# Minibinder variants against the ribonuclease P protein component

Target, the ribonuclease P protein component from Planctomycetota: MSDFSFDRSRRLLKKIEFDRVFARRRSAGDGMLILYACENNLPHSRIGLVVSRKAGNAVIRNRWKRCLREAFRLAQQQLPLGLDLVALPRAGATPTMPRVQQSLRSLSDRLARQLS

Starting minibinder: MSEAERERLRQARDAKDAADAVLESRLENAKDDSEDGRRHRASVRRFIKRKIRQAKTYEEAQDVTVLIYRIPV

Predicted complex (target, then binder):
């Protein structure tokens, strides 16, 4: 019996949640990611992932997903509060934890300043 | 071309890349495996790919991303 309740509270999974973030039309990018953000009314941030076949084969896509989830989990105290984020890997980028974590943090800070 | 104009072009290119990735993710996650479902998704792919090619500004590319999430697949 799997319990992902903690994971679900910090994840965007529903189509309407992704739509709301994209409709905010706020994004920032670097060599690793393109990140979208929208304000939420929560005392924490949440993250949704868009990892298509453009990011690589199944092995690479699974690595992207693991890296993004882990980077978000480890960086939650450092991430801006009150944002729903959607992260998209850049084609050709190699998913490593240090780079993904640095990118997520940097882009989140940039977006938080844009939204303030 | 000014530095501000270069940044706007870069943002537009990034937004078009994002729209393409969002499209493919939406189509990959669609649940209708019928022949009609597959045919519809092929039509949606062609239509959206054209919209991405035609987008010239950051705003136009973002409009395509919003459209992708609102088209039934």
């Amino acid at each position: 019996m799997s319990d992902f309740s903690f994971d679900r509270s910090r994840r965007l999974l529903k189509k309407i949640e992704f739509d709301r973030v994209f409709a905010r039309r706020r994004s920032a990018g670097d060599g690793m990611l393109i990140l979208y953000a929208c304000e939420n009314n929560l005392p924490h941030s949440r993250i949704g992932l868009v990892v298509s076949r453009k990011a690589g084969n199944a092995v690479i896509r699974n690595r992207w997903k693991r890296c993004l989830r882990e980077a978000f989990r480890l960086a939650q105290q450092q991430l801006p509060l009150g944002l729903d984020l959607v992260a998209l890997p850049r084609a050709g980028a190699t998913p490593t934890m240090p780079r993904v974590q640095q990118s997520l943090r940097s882009l989140s800070d940039r977006l938080a300043r844009q939204l303030s | 071309m000014s530095e501000a104009e270069r940044e706007r072009l870069r943002q537009a290119r990034d937004a078009k890349d994002a729209a393409d990735a969002v499209l493919e993710s939406r189509l990959e996650n669609a649940k209708d495996d019928s022949e009609d479902g597959r045919r519809h998704r092929a039509s949606v792919r062609r239509f959206i790919k054209r919209k991405i090619r035609q987008a010239k500004t950051y705003e136009e590319a973002q409009d395509v991303t919003v459209l992708i999430y609102r088209i039934p697949v």

Every structure and outcome here was predicted by computation, and none was measured in an experiment.

## Charged side chains on helices 1 and 3

The first variant carried E28Y, in binder helix 1, and was expected to be a far weaker binder than the starting baseline. The glutamate had rested against target S52 and R53, forming a salt bridge with R53 and a hydrogen bond to its backbone. Losing that charge pair may have mattered, but the variant could not be placed reliably on the target.

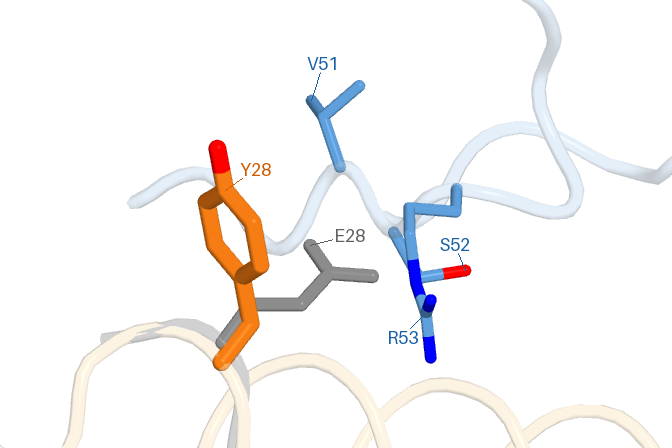
E28Y beside target V51, S52 and R53, with the old side chain in gray, the new one in orange and target residues in blue. Throughout, dashed lines are the polar contacts of just the one model drawn; the text follows the consensus of the predictions, so the two can differ.

R70G, in helix 3, also gave a much weaker expected binder. The arginine had formed a salt bridge with target D19, which glycine cannot do, and glycine also tends to loosen helices. No trustworthy complex emerged to distinguish these explanations.

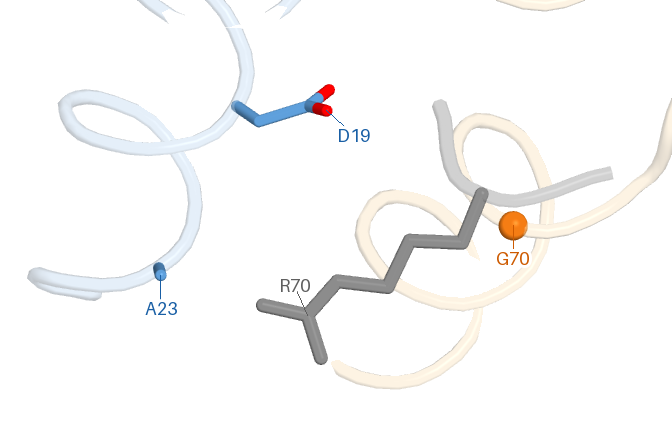
R70G near target D19 and A23.

## Positions facing target F22 and R90

With Y69M in helix 3, the design was expected to bind far more strongly, and it became the baseline. Like tyrosine, methionine lay against target K15, F18, D19 and F22, with a backbone hydrogen bond to K15. Binder Q62 lost its hydrogen bond to the target R25 backbone. A flexible nonpolar chain plausibly suits this partly aromatic surface, but the contacts did not explain so large a gain.

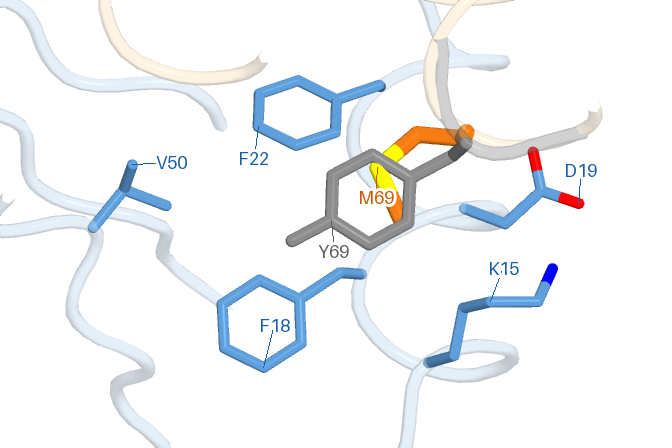
Y69M among target K15, F18, D19, F22 and V50.

D17E, in helix 1, made for a stronger expected binder and was carried forward. The aspartate had offered only a salt bridge to target R90. Glutamate kept it, reached target I34 and hydrogen-bonded to the backbone of target A91. The extra methylene probably supplied useful reach without sacrificing the charge.

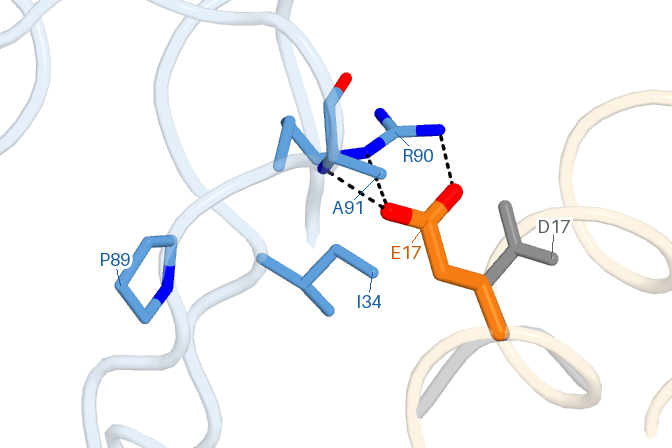
D17E with target I34, P89, R90 and A91.

## Around target S27 and K54

Y58H, in helix 3, left expected binding about the same and was not kept. Tyrosine had hydrogen-bonded to the side chain and backbone of S27, on a target strand, whereas histidine only grazed that residue. Those bonds apparently contributed little.

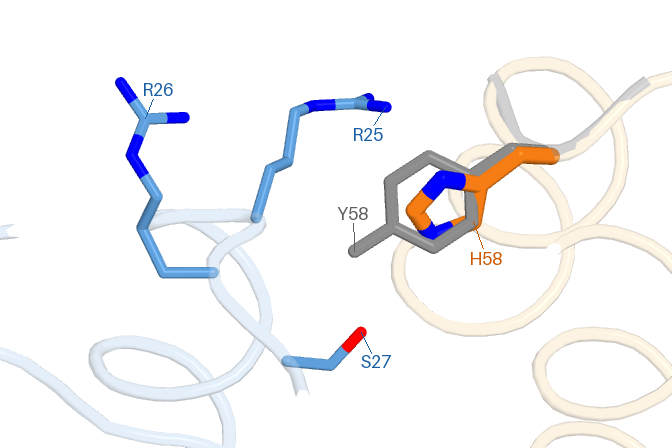
Y58H beside target R25, R26 and S27.

The next variant combined A21T in helix 1 with Y58K; it was expected to be a stronger binder, and both mutations entered the baseline. Alanine had only skimmed target V50, S52, K54 and L88, while threonine hydrogen-bonded to K54 and settled against L88. Lysine preserved the bonds to target S27, and binder Q62 gained one there. Elsewhere, binder K49 no longer sat near the like charge of target K54, and binder A18 and R70 lost their packing against target Y36 and D19, respectively. Threonine's hydroxyl and methyl seemed suited to this mixed polar and nonpolar site, but neither mutation was tested alone.

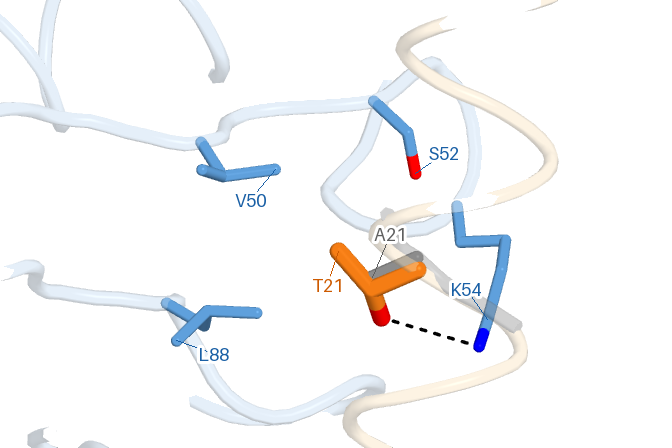
A21T among target V50, S52, K54 and L88.

Pairing D20E in helix 1 with the reversion K58Y produced a weaker expected binder, so the baseline stood. Aspartate had lain against target K54 in a salt bridge, but glutamate hardly met it. Tyrosine kept the bonds to target S27, while the hydrogen bonds from binder T21 to target K54 and from binder Q62 to target S27 disappeared. Disruption around K54 was a plausible cause, though the effects of the mutations could not be separated.

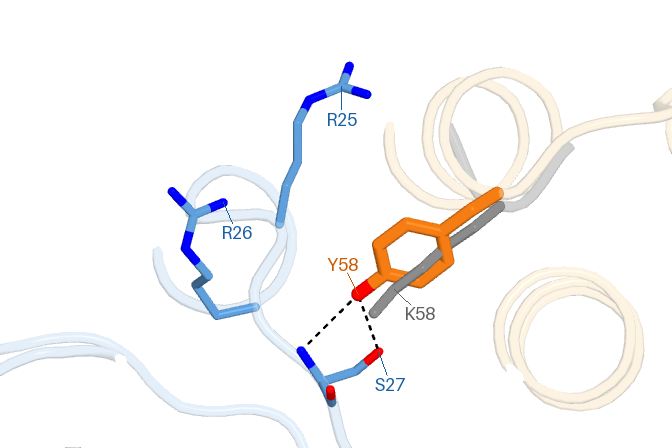
K58Y next to target R25, R26 and S27.

K58G alone was expected to bind about as well as the baseline, which retained lysine. Glycine gave up the bonds to target S27 and made no lasting contact, while binder A18 and Q62 came against target Y36. As with histidine, the result suggested that hydrogen bonds from position 58 were dispensable.

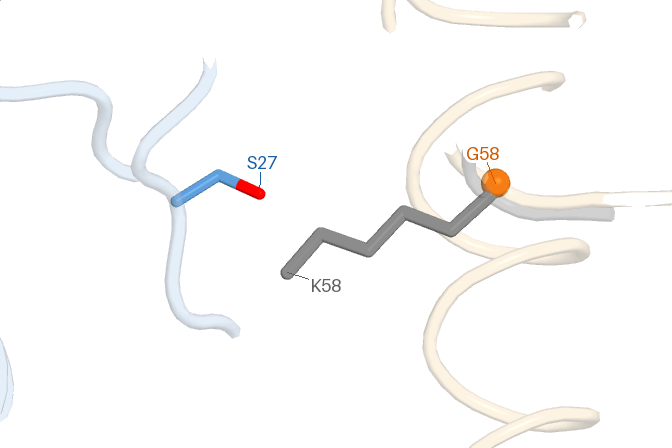
K58G and target S27.

## The target's K15 to F22 helix and the surface around I34

M69R was expected to weaken binding and was set aside. In the baseline, methionine lay against target K15, D19 and F22. Arginine kept the F22 contact and the backbone hydrogen bond to K15, but brought its positive charge close to that lysine. It also formed a salt bridge with D19 while binder R70 lost its own, so the new pair may merely have replaced an existing one.

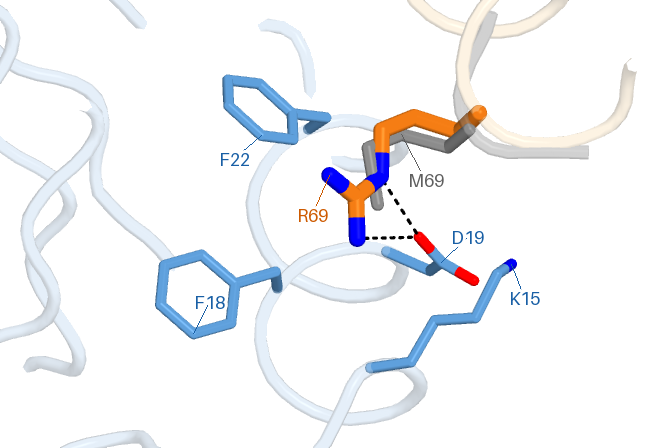
M69R among target K15, F18, D19 and F22.

A variant with A18L and R26E, both in helix 1, was expected to be a far weaker binder. Alanine had touched target I34, and leucine extended to target F22, Y36 and L88 as well. Glutamate formed a salt bridge with target K15, which arginine had only brushed. However, binder D20 lost its packing against target K54, and binder K58 lost its bonds to target S27. The larger leucine may have shifted the binder, although the pair left the cause unresolved. Neither mutation was kept.

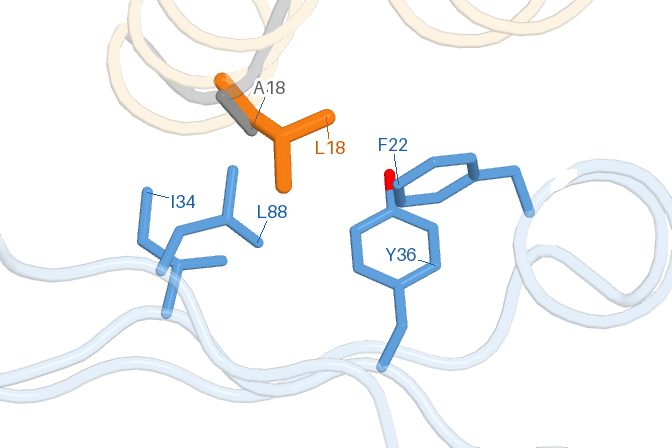
A18L with target F22, I34, Y36 and L88.

For E17L, the expectation was a weaker binder. Leucine made only glancing contact with target I34 and R90, giving up glutamate's packing, its salt bridge to R90 and its hydrogen bond to the target A91 backbone. Binder T21 also lost its bond to target K54. Taken with D17E, this suggested that the position benefited from both negative charge and length.

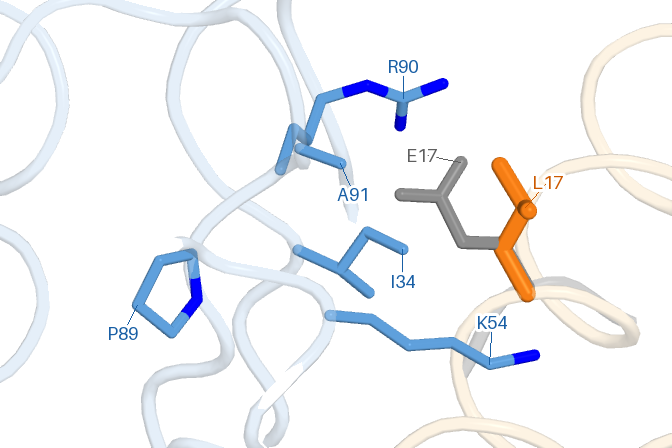
E17L near target I34, K54, P89, R90 and A91.

M69E lowered expected binding strength by a large margin. The backbone hydrogen bond to target K15 and the contacts with target D19 and F22 survived, but packing against K15 was lost and the new carboxylate sat close to that of D19. Repulsion, along with the cost of burying a charge against an aromatic ring, probably accounted for the drop.

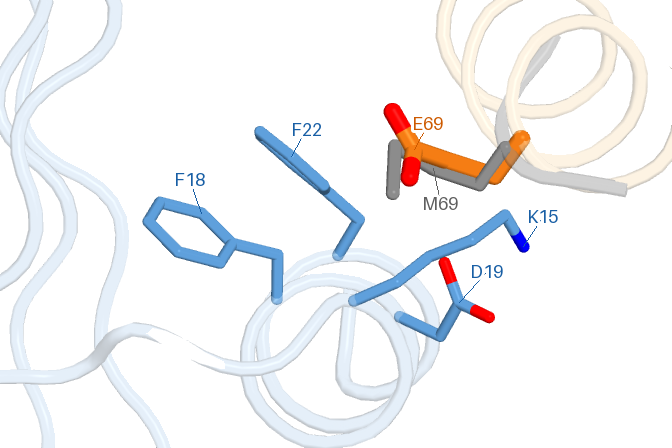
M69E beside target K15, F18, D19 and F22.

## Side chains facing target R25 and K15

The helix 3 variant D63Y was expected to be a weaker binder than the baseline. Aspartate had formed a salt bridge with R25, in a target loop, and tyrosine scarcely reached that arginine. The ring apparently offered no substitute for the charge pair.

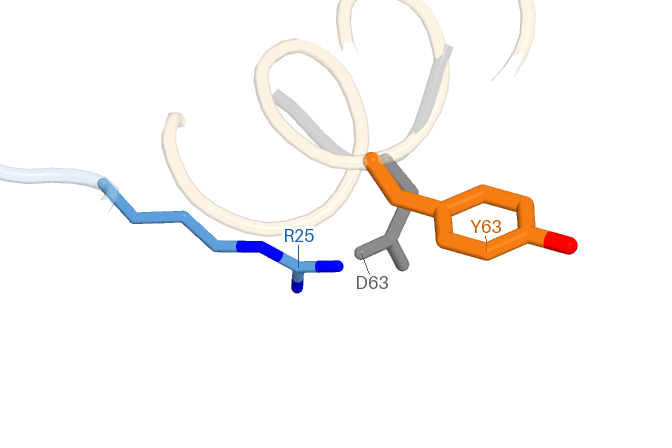
D63Y and target R25.

R26D made no appreciable difference to expected binding and was not adopted. Aspartate turned a marginal contact with target K15 into a salt bridge, and binder T21 and V66 gained packing against target V50 and F22, respectively. Binder M69, however, lost its backbone hydrogen bond to K15, so the changes may have cancelled. Tolerance of an acid here hinted that A18L had been the costlier partner of R26E, without proving it.

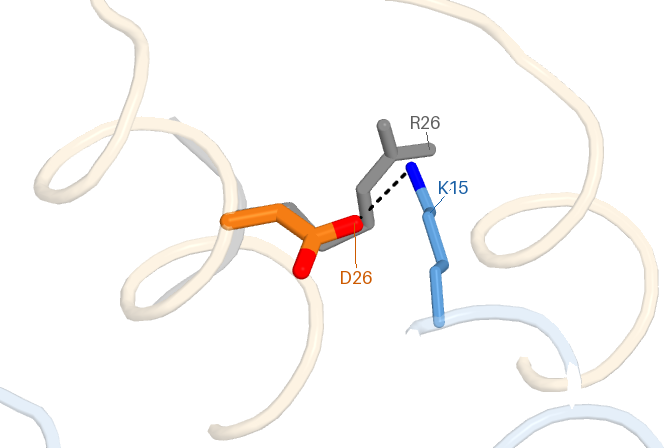
R26D facing target K15.

With R26W, expected binding was again essentially level, and arginine stayed. Where arginine had barely met target K15, tryptophan spread over K15, F18 and V50. Binder S25 and V66 also came against target S52 and F22, respectively. The contacts did not explain why this added packing brought no benefit.

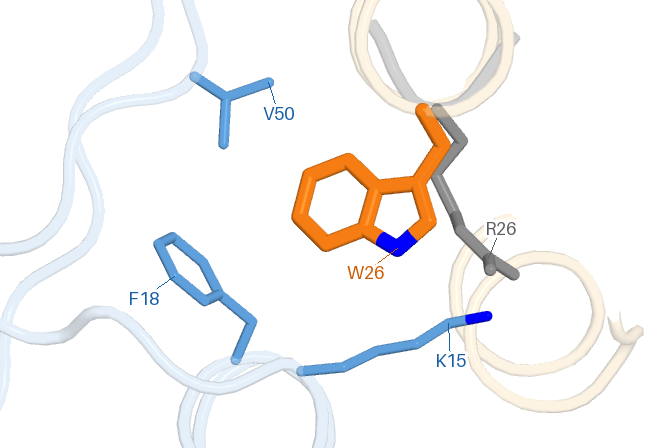
R26W with target K15, F18 and V50.

D63W yielded a weaker expected binder. Tryptophan lost the salt bridge and made only faint contact with target R25, although binder A18 and Q62 gained packing against target Y36. As with D63Y, binder K58 also lost a hydrogen bond to target S27. Both aromatic replacements pointed to the value of the acid, though their bulk may have contributed.

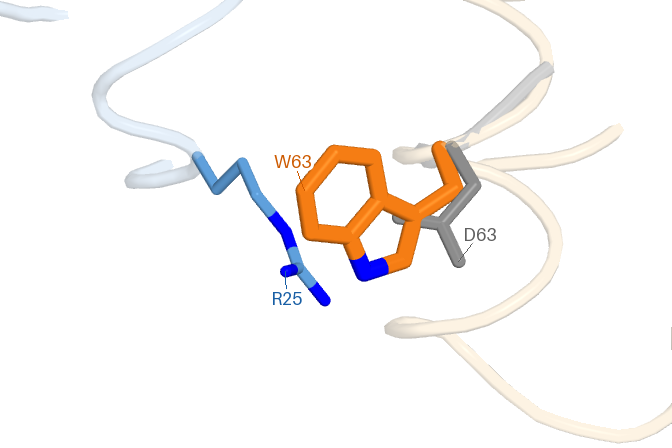
D63W next to target R25.

M69W was expected to bind about as strongly as the baseline, so methionine remained. Tryptophan kept methionine's contacts, added packing against target F18 and hydrogen-bonded to the target K15 backbone. Among the changes elsewhere, binder R26 came near the like charge of K15, and binder K58 lost a bond to target S27. Since so large a ring was tolerated, size alone could not explain methionine's advantage over tyrosine.

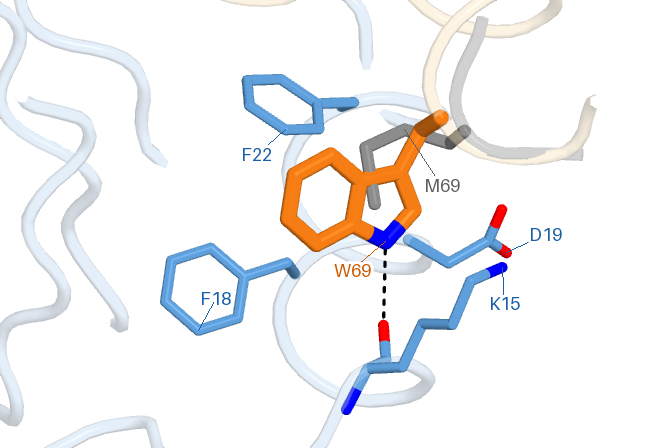
M69W among target K15, F18, D19 and F22.

## The interface as a whole

The best design of the series carried D17E, A21T, Y58K and Y69M. It was expected to be a far stronger binder than the start, and its interface was predicted with confidence.

Final sequence: MSEAERERLRQARDAKEAADTVLESRLENAKDDSEDGRRHRASVRRFIKRKIRQAKTKEEAQDVTVLIMRIPV

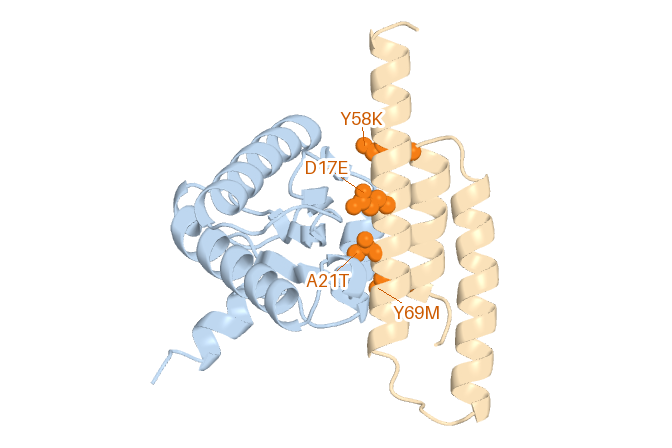
The final complex, with the target in pale blue, the binder in pale orange and side chains that differ from the start as orange spheres.

On binder helix 1, the predictions favored acids facing the target's basic residues: D14 and E17 at target R90, D20 at target K54, and E28 beside target S52 and R53. Glutamate did better than aspartate or leucine at position 17. The support for a small A18, a short D20 and a hydrogen-bonding T21 came only from paired mutations. Binder D14 was never varied, nor were V22 and T65, which lay against target F22.

On helix 3, the predictions favored D63 opposite target R25, R70 opposite target D19, and an uncharged, largely nonpolar side chain at position 69, where methionine and tryptophan did about equally well and tyrosine fell far behind methionine. Binder positions 26 and 58 tolerated very different side chains. The changes to avoid were a charge of either sign at 69, aromatic replacements for the acids at 28 and 63, glycine at 70, and possibly extra bulk at 18. Added contacts did not by themselves make a stronger predicted binder.